A glutamate sits beside a cluster of aromatic and other nonpolar side chains on the strands of the target, a DUF3558 domain-containing protein from Streptomyces. These strands, with nearby loops and a short stretch of helix, form the site for a 126-residue nanobody. All structures and binding outcomes here are computed, and none is measured.

Target sequence: MATGCTSTSEPTGSSSSSSPGQQVKAVPIKTEGLTKGSVCKITLSEAQQKTLGVWKAEPMDGKGETSCYFSMTPDTANAAGYVVSLFENEEALLGTADATGASSTKAVPVSVKTRTAARQVMFGKTWKSSLVVDIGAGRFLYVERYSPMHVVTEQDLNSQALKVAEQVLANLEGKGNQGT

Starting binder sequence: QVQLVESGGGLVQAGGSLRLSCAASGLTSSRAAFAWFRRAPGKEREFVAAILWRPGIVYYADSVKGRFTISRDHAKNTVSLQMNSLRPEDTAVYYCAANANYYLIDVDNEKDYRYWGQGTRVTVSA

Modelled complex:
């Protein structure tokens, strides 16, 4: 799809005949076919869910968002699990114009599988580690690991969020890959 | 415009029950979080309970866990707080609060909530 990348200021089309140089940008992730009915299985396979201790996968959608909640327990008062969301654009990621900037101003730049991303960790009544990954074409992947206070270490919270983000990216890059 | 309107406050004897309700309008995000905070006379406002609009995960302050139940009604666009076994120290003005995107907030941090109701008073007599 020389098509999708050419209309803007991207480096482009004048390079030698095969491909443009690999700038710092990763290949955009294809999100076609991701719907409320498919998102949970495409983002994490059933085997991956079992290894992560997922008890229930619950799909959701919203304006510009397709998501899956991977709960590790039926106990909603001591909830633990993962959230995986795909956003069509930054406005969908932020939700509304009234969203506070708390997460964006405190996010730490990181990389996930060579992609530009940001991490935020919160230690309130819910301990959360989240990653927002730029997946190209103006779209974002959000992955969160959430836990009750003091149940897991910060290091484990961060590494578990990262592992899931890497698995989800691999699954989306592989499209239809059931075992990865 | 987002508006939150609390109701259900009043005077009740210790050991009694009250049910607070928060009617929300103008907030249609599936990622909304709703919370109850309270302010006792002479004290700072404190977290009581929160619920994620979807998928319905709930959080409680330790002081109310087991006595209070937060719930939501999608059809009425309301959040309720059932308060049982009330004690004099539960006397406070109770505020409903909301944010449109709980991915970005700590559910027990009042500074992360954008929208607030005017409060409803609860008085628990000995």
């Amino acid at each position: 799809m020389a098509t999708g990348c050419t209309s803007t200021s991207e480096p482009t089309g004048s390079s030698s005949s095969s491909s443009p140089g690999q700038q710092v940008k990763a290949v955009p992730i294809k999100t076609e076919g991701l719907t409320k009915g498919s998102v949970c299985k495409i983002t994490l396979s059933e085997a991956q869910q079992k290894t992560l201790g997922v008890w229930k996968a619950e799909p959701m959608d919203g304006k510009g968002e397709t998501s899956c909640y991977f709960s590790m327990t039926p106990d909603t008062a001591n909830a633990a699990g993962y959230v995986v969301s795909l956003f069509e654009n930054e406005e969908a990621l932020l939700g509304t114009a009234d969203a506070t900037g708390a997460s964006s101003t405190k996010a730490v730049p990181v990389s996930v599988k060579t992609r530009t991303a940001a991490r935020q960790v919160m230690f309130g009544k819910t301990w959360k580690s989240s990653l927002v990954v730029d997946i190209g074409a103006g779209r974002f992947l959000y992955v969160e690991r959430y836990s009750p206070m003091h149940v897991v270490t910060e290091q484990d919270l961060n590494s578990q969020a990262l592992k899931v983000a890497e698995q989800v990216l691999a699954n989306l890059e592989g499209k239809g890959n059931q075992g990865t | 415009q987002v508006q939150l309107v609390e109701s259900g406050g009043g005077l009740v004897q210790a050991g009694g029950s009250l049910r607070l309700s928060c009617a929300a309008s103008g907030l249609t995000s599936s990622r909304a979080a709703f919370a109850w905070f309270r302010r006792a006379p002479g004290k700072e406002r404190e977290f009581v309970a929160a619920i994620l609009w979807r998928p319905g995960i709930v959080y409680y302050a330790d002081s109310v866990k087991g006595r209070f139940t937060i719930s939501r009604d999608h059809a009425k666009n309301t959040v309720s707080l059932q308060m049982n076994s009330l004690r004099p120290e539960d006397t406070a003005v109770y505020y409903c609060a909301a944010n449109a995107n709980y991915y970005l907030i700590d559910v027990d941090n009042e500074k992360d909530y954008r929208y607030w109701g005017q409060g409803t008073r609860v008085t628990v007599s000995a």

Numbering runs sequentially along each chain, without an antibody numbering scheme. Mutations are always in the binder, and each variant is compared with the parent, the best design so far.

## Variant 1: R31->K/R54->K

Does R31->K/R54->K hurt or help binding?

Prediction: It hurts.

In the parent, R31 in CDR1 forms a salt bridge with target E65, lies against target F87 and hydrogen bonds to the target backbone at A92 and L93. R54 in CDR2 rests on target M60. Lysine keeps the charge but lacks arginine's flat, branched array of hydrogen bond donors, which may matter at position 31. The variant has no reliable modelled pose, however, and neither mutation is tested alone. The parent stays.

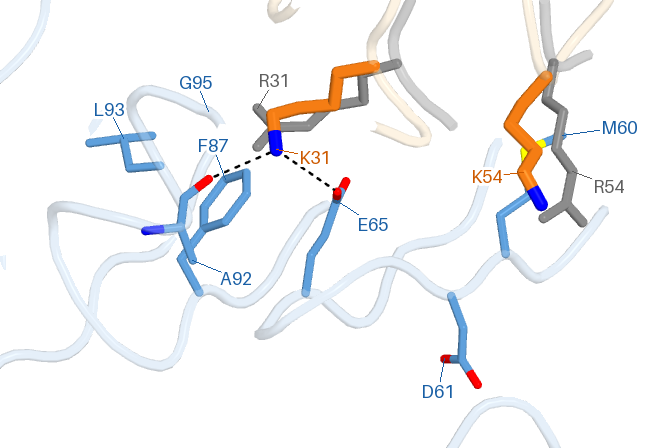
R31->K/R54->K near target M60, E65, F87, A92 and L93, with old side chains gray, new ones orange and target residues blue. These views use one predicted model apiece and draw its polar contacts as dashes; a bond that most other predictions lack is treated as absent in the text.

## Variant 2: D106->L

Does D106->L in CDR3 damage binding?

Prediction: It doesn't; modelled binding improves.

The aspartate touches target M122, while leucine reaches target S103 and F123 as well. A nonpolar side chain probably suits the methionine and phenylalanine better than a carboxylate, which is costly to strip of water. Elsewhere, binder N109 gains a hydrogen bond to target S103, and binder Y59 loses one to target T126. This variant becomes the parent.

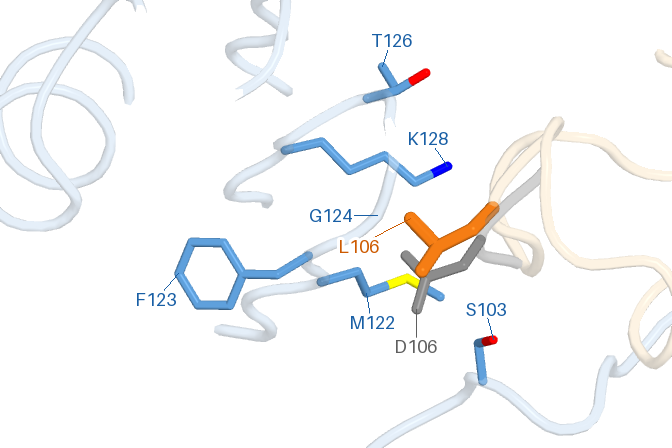
D106->L with target S103, M122, F123 and G124.

## Variant 3: V58->N

May I ask whether V58->N in CDR2 is bad news for binding?

Prediction: No, it is neither good nor bad.

Valine leans on target T76, and asparagine hydrogen bonds to it instead. Nearby, binder R54 gains a salt bridge with target E65 and a hydrogen bond to target Y69. These added contacts bring no clear advantage, so the parent keeps V58.

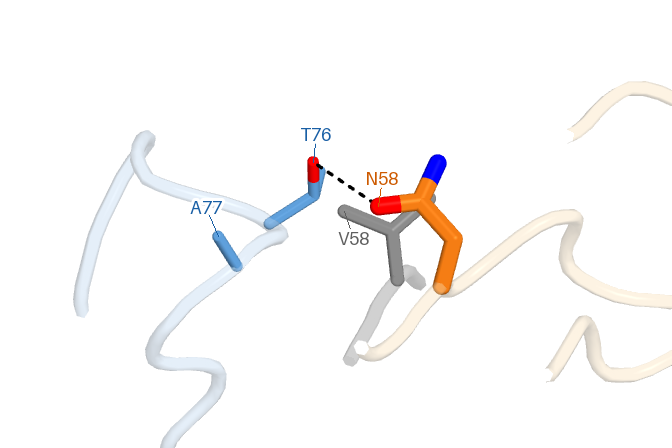
V58->N beside target T76 and A77.

## Variant 4: D112->M

Which tag fits D112->M in CDR3: better, worse or tie?

Prediction: Worse, by a wide margin.

Binder D112 fits against a target loop at G101 and S103, hydrogen bonding to the backbone of target A102 and S103 and to the serine side chain. Methionine cannot reproduce this polar network, which may explain why the variant finds no dependable pose. D112 stays.

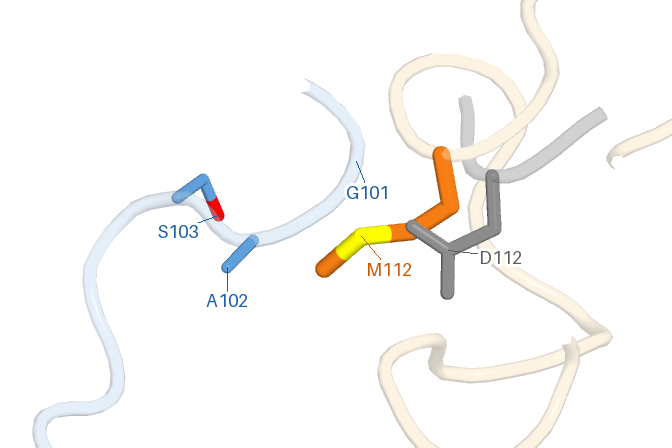
D112->M beside target G101, A102 and S103.

## Variant 5: I105->R/Y115->H

Does I105->R/Y115->H, both in CDR3, hurt or help binding?

Prediction: It helps.

R105 keeps the backbone hydrogen bond that isoleucine makes to target K128, and it also touches target G101 and bonds to its backbone. Y115 only grazes target D98, and H115 has no lasting contact. Binder Y60 and N101 gain hydrogen bonds, while binder L106 and N109 let go of target S103 and binder R114 loses its salt bridge to target D98.

Arginine's reach toward the loop backbone is a plausible cause, but the two mutations cannot be separated. Both are carried forward.

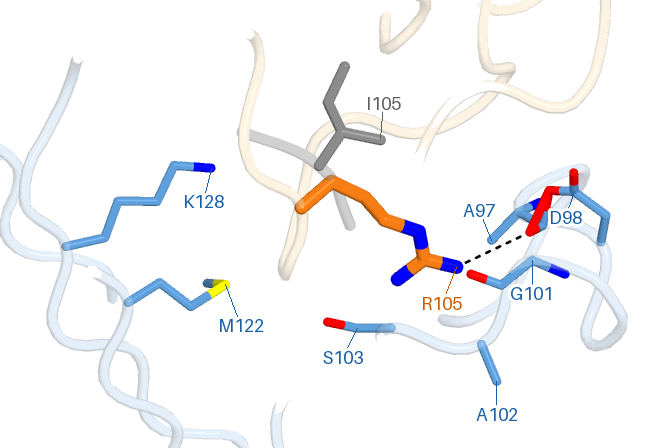
I105->R with target D98, G101, S103 and K128.

## Variant 6: V58->M/Y59->D

Does V58->M/Y59->D in CDR2 damage binding?

Prediction: It does; modelled binding suffers badly.

In the parent, V58 pairs backbone to backbone with target T76 and touches target A77, while Y59 lies against target K125 and T126. The variant cannot be placed with confidence. Losing the broad aromatic ring, fitting in a longer methionine, or both could be responsible. Neither mutation is kept.

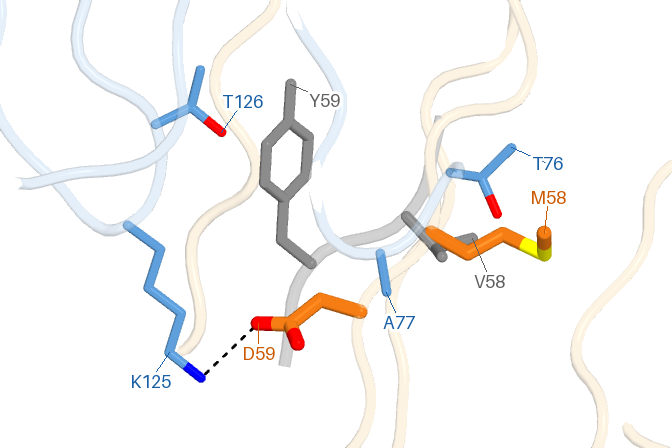
V58->M/Y59->D with target T76, A77, K125 and T126.

## Variant 7: G56->H/N101->R

Is G56->H/N101->R bad news for binding?

Prediction: Yes, it is very bad news.

G56 in CDR2 just brushes target T76, and N101 in CDR3 hydrogen bonds to the backbone of target L93. Both replacements are much larger. Histidine may disturb a loop shape that glycine allows, and arginine may crowd the target helix, but with no trustworthy pose these remain guesses. The parent is unchanged.

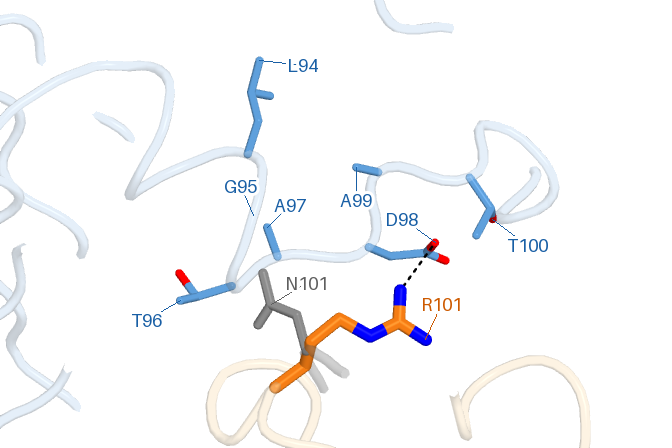
N101->R near target L94, G95, T96 and D98.

## Variant 8: L104->W

Is L104->W in CDR3 better, worse or a tie?

Prediction: Worse.

Leucine sits against target Q120 and Y142. Tryptophan keeps both and adds target L93 and V132, but binder N101 loses its hydrogen bond to the backbone of target L93, and binder Y60 loses its bond to target K125. The bulky ring may gain packing by nudging the rest of the binder out of place. L104 stays.

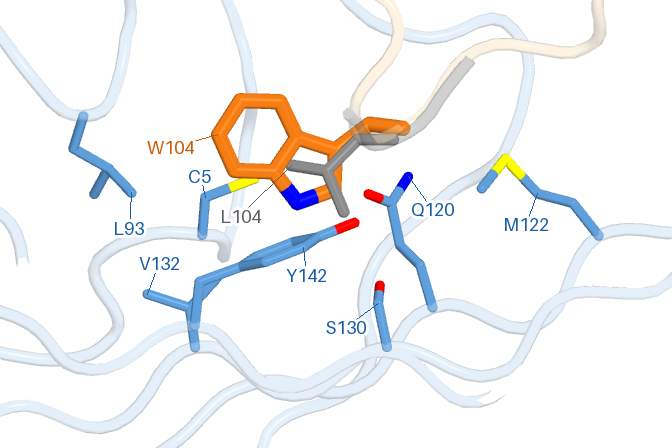
L104->W among target L93, Q120, V132 and Y142.

## Variant 9: V58->P

Does V58->P hurt or help binding?

Prediction: It hurts severely.

Binder V58 shares a backbone hydrogen bond with target T76. Proline has no amide hydrogen and restricts backbone shape, so it probably disrupts this pairing, although the variant's pose is too uncertain to confirm that. Since asparagine is tolerated here, the backbone seems to matter more than the side chain. The parent keeps valine.

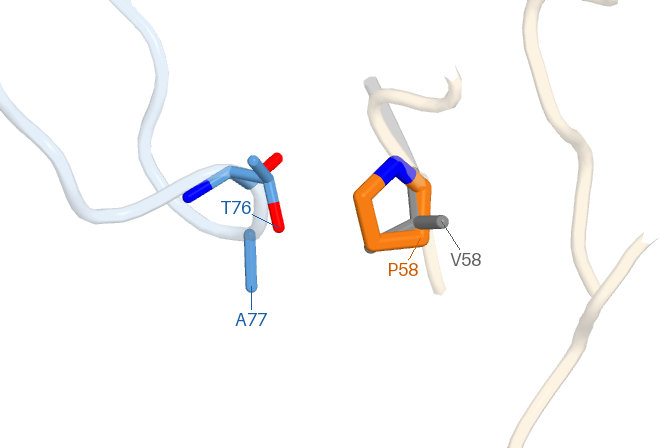
V58->P, laid onto the parent's pose, beside target T76 and A77.

## Variant 10: Y103->L

Does Y103->L in CDR3 damage binding?

Prediction: It does; computed binding suffers.

The tyrosine packs against target V83, F87 and Y142 and hydrogen bonds to target E65 and S85. Leucine retains only the contacts with F87 and Y142. Binder R31 and Y60 also lose hydrogen bonding, though binder D112 gains some. This partly nonpolar, partly polar patch appears to suit a ring tipped with a hydroxyl. Y103 stays.

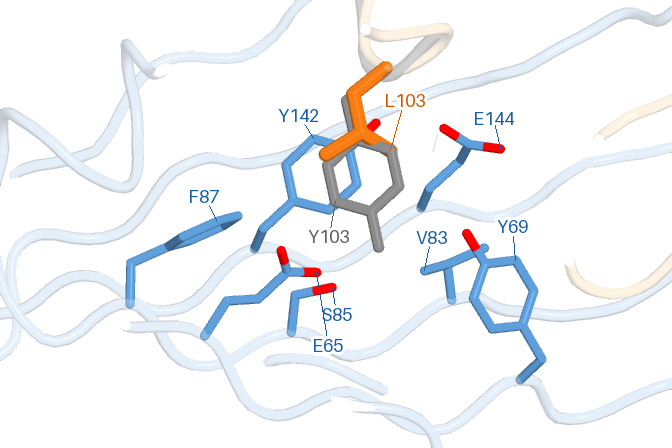
Y103->L among target E65, V83, S85, F87 and Y142.

## Variant 11: R54->F

May I ask whether R54->F in CDR2 is bad news for binding?

Prediction: No, it is very good news.

Arginine touches target M60 but puts its positive charge close to target K36. Phenylalanine keeps the methionine contact and adds one with target Y69. Relief of charge repulsion and added aromatic packing probably both contribute. This variant becomes the parent.

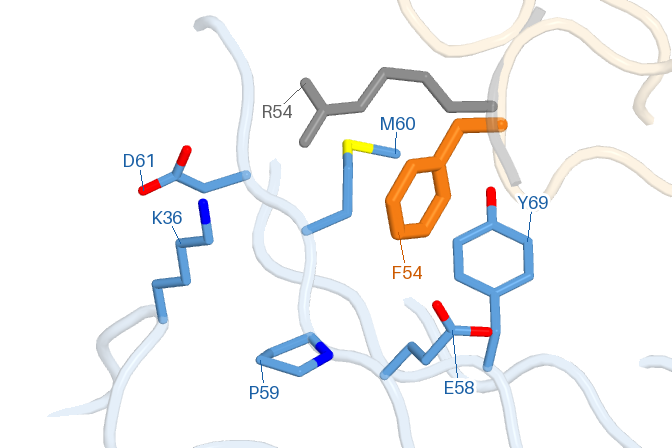
R54->F with target K36, M60 and Y69.

## Variant 12: D112->S

Which tag fits D112->S: better, worse or tie?

Prediction: Much worse.

The aspartate touches target S103 and hydrogen bonds to its backbone. Serine makes no persistent contact, and binder L106 also slips off target G124. As both methionine and serine fare poorly, this position seems to need the reach and hydrogen bond acceptors of the carboxylate. D112 is retained.

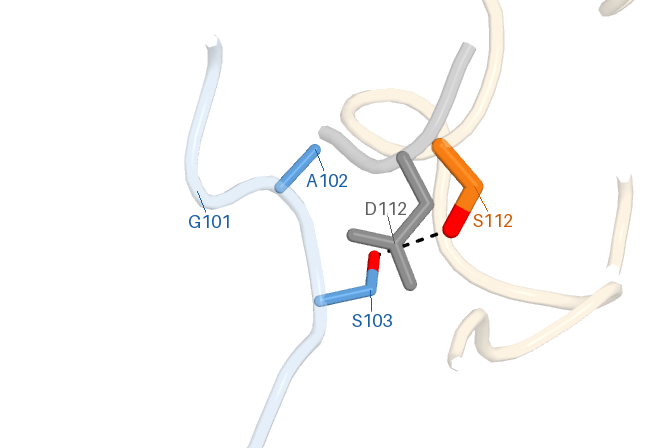
D112->S beside target G101, A102 and S103.

## Variant 13: R31->Y

Does R31->Y in CDR1 hurt or help binding?

Prediction: It hurts a great deal.

Tyrosine lies against target M60, G62 and E65 and hydrogen bonds to the glutamate. It gives up arginine's salt bridge, the packing with target F87 and the bonds to the target backbone at A92 and L93. Binder N101 also loses its bond to target L94. Arginine probably matters because it engages the acid and the helix at once. R31 stays.

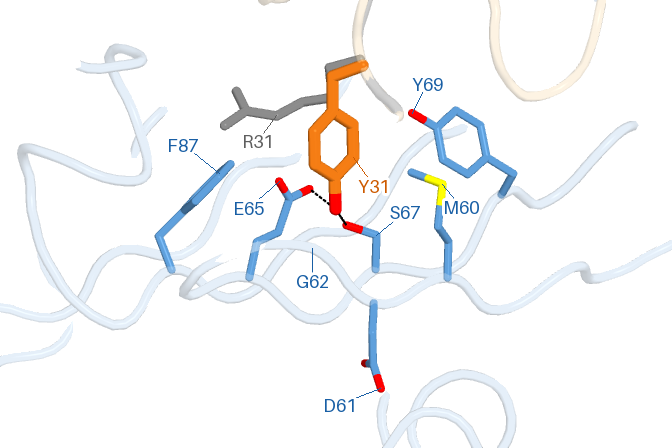
R31->Y with target M60, G62, E65 and F87.

## Variant 14: F54->V

Does F54->V damage binding?

Prediction: It does; expected binding falls sharply.

Valine still touches target M60 but no longer reaches target Y69. Binder S30 also loses contact with target M60, and binder L106 with target G124. Valine is uncharged too, so the benefit of phenylalanine likely depends on its ring as well as its neutrality. F54 stays.

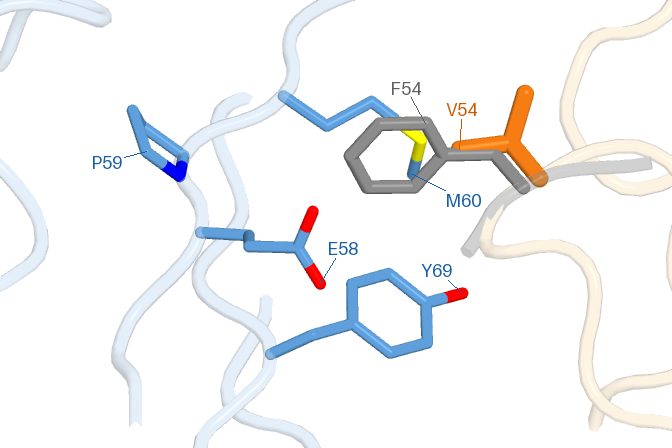
F54->V near target E58, P59, M60 and Y69.

## Variant 15: R114->L

Is R114->L in CDR3 bad news for binding?

Prediction: No, it is neither good nor bad.

In the current parent, R114 rests against target D98 and forms a salt bridge with it. Leucine keeps only the packing. The bridge comes and goes between parents, which suggests that it contributes little. The parent is retained.

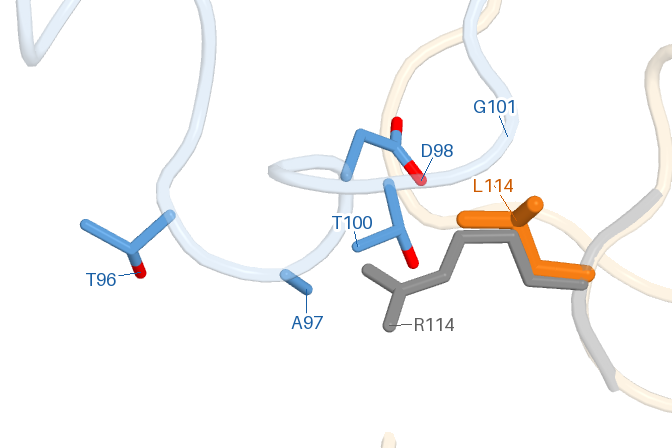
R114->L near target T96, D98 and T100.

## What this target wants from a binder

The best design overall carries R54->F/I105->R/D106->L/Y115->H. It is predicted to bind far better than the starting design, and its interface is modelled with confidence.

Final binder sequence: QVQLVESGGGLVQAGGSLRLSCAASGLTSSRAAFAWFRRAPGKEREFVAAILWFPGIVYYADSVKGRFTISRDHAKNTVSLQMNSLRPEDTAVYYCAANANYYLRLVDNEKDYRHWGQGTRVTVSA

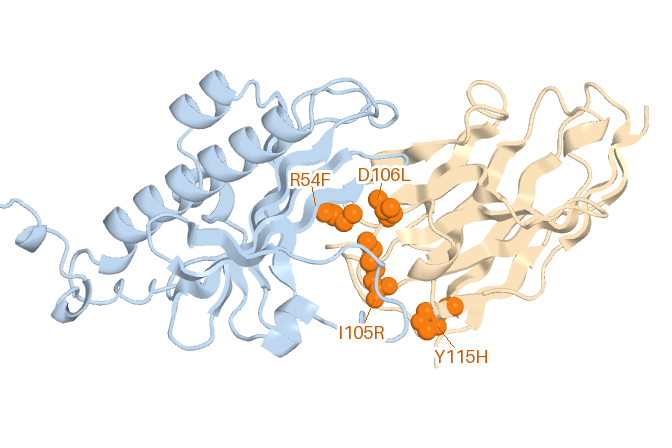
The final complex, with the target pale blue, the binder pale orange and the side chains that differ from the start as orange spheres.

The predictions favor two polar anchors on the binder: arginine at 31, linking target E65 to the helix backbone, and aspartate at 112, holding the target loop at S103. On the target's strands, they favor an aromatic ring at binder position 54 against target M60 and Y69, tyrosine at 103 for both packing and hydrogen bonding, and leucine at 106 against target M122 and F123. Arginine at 105 reaches the backbone of a target loop, though its support comes only in combination with H115.

Binder position 58 accepts valine or asparagine, and 114 accepts arginine or leucine. The predictions discourage proline at 58, tryptophan in place of leucine at 104, and a positive or small side chain at 54. They also favor leaving binder G56, Y59 and N101 alone, although that evidence comes only from paired mutations.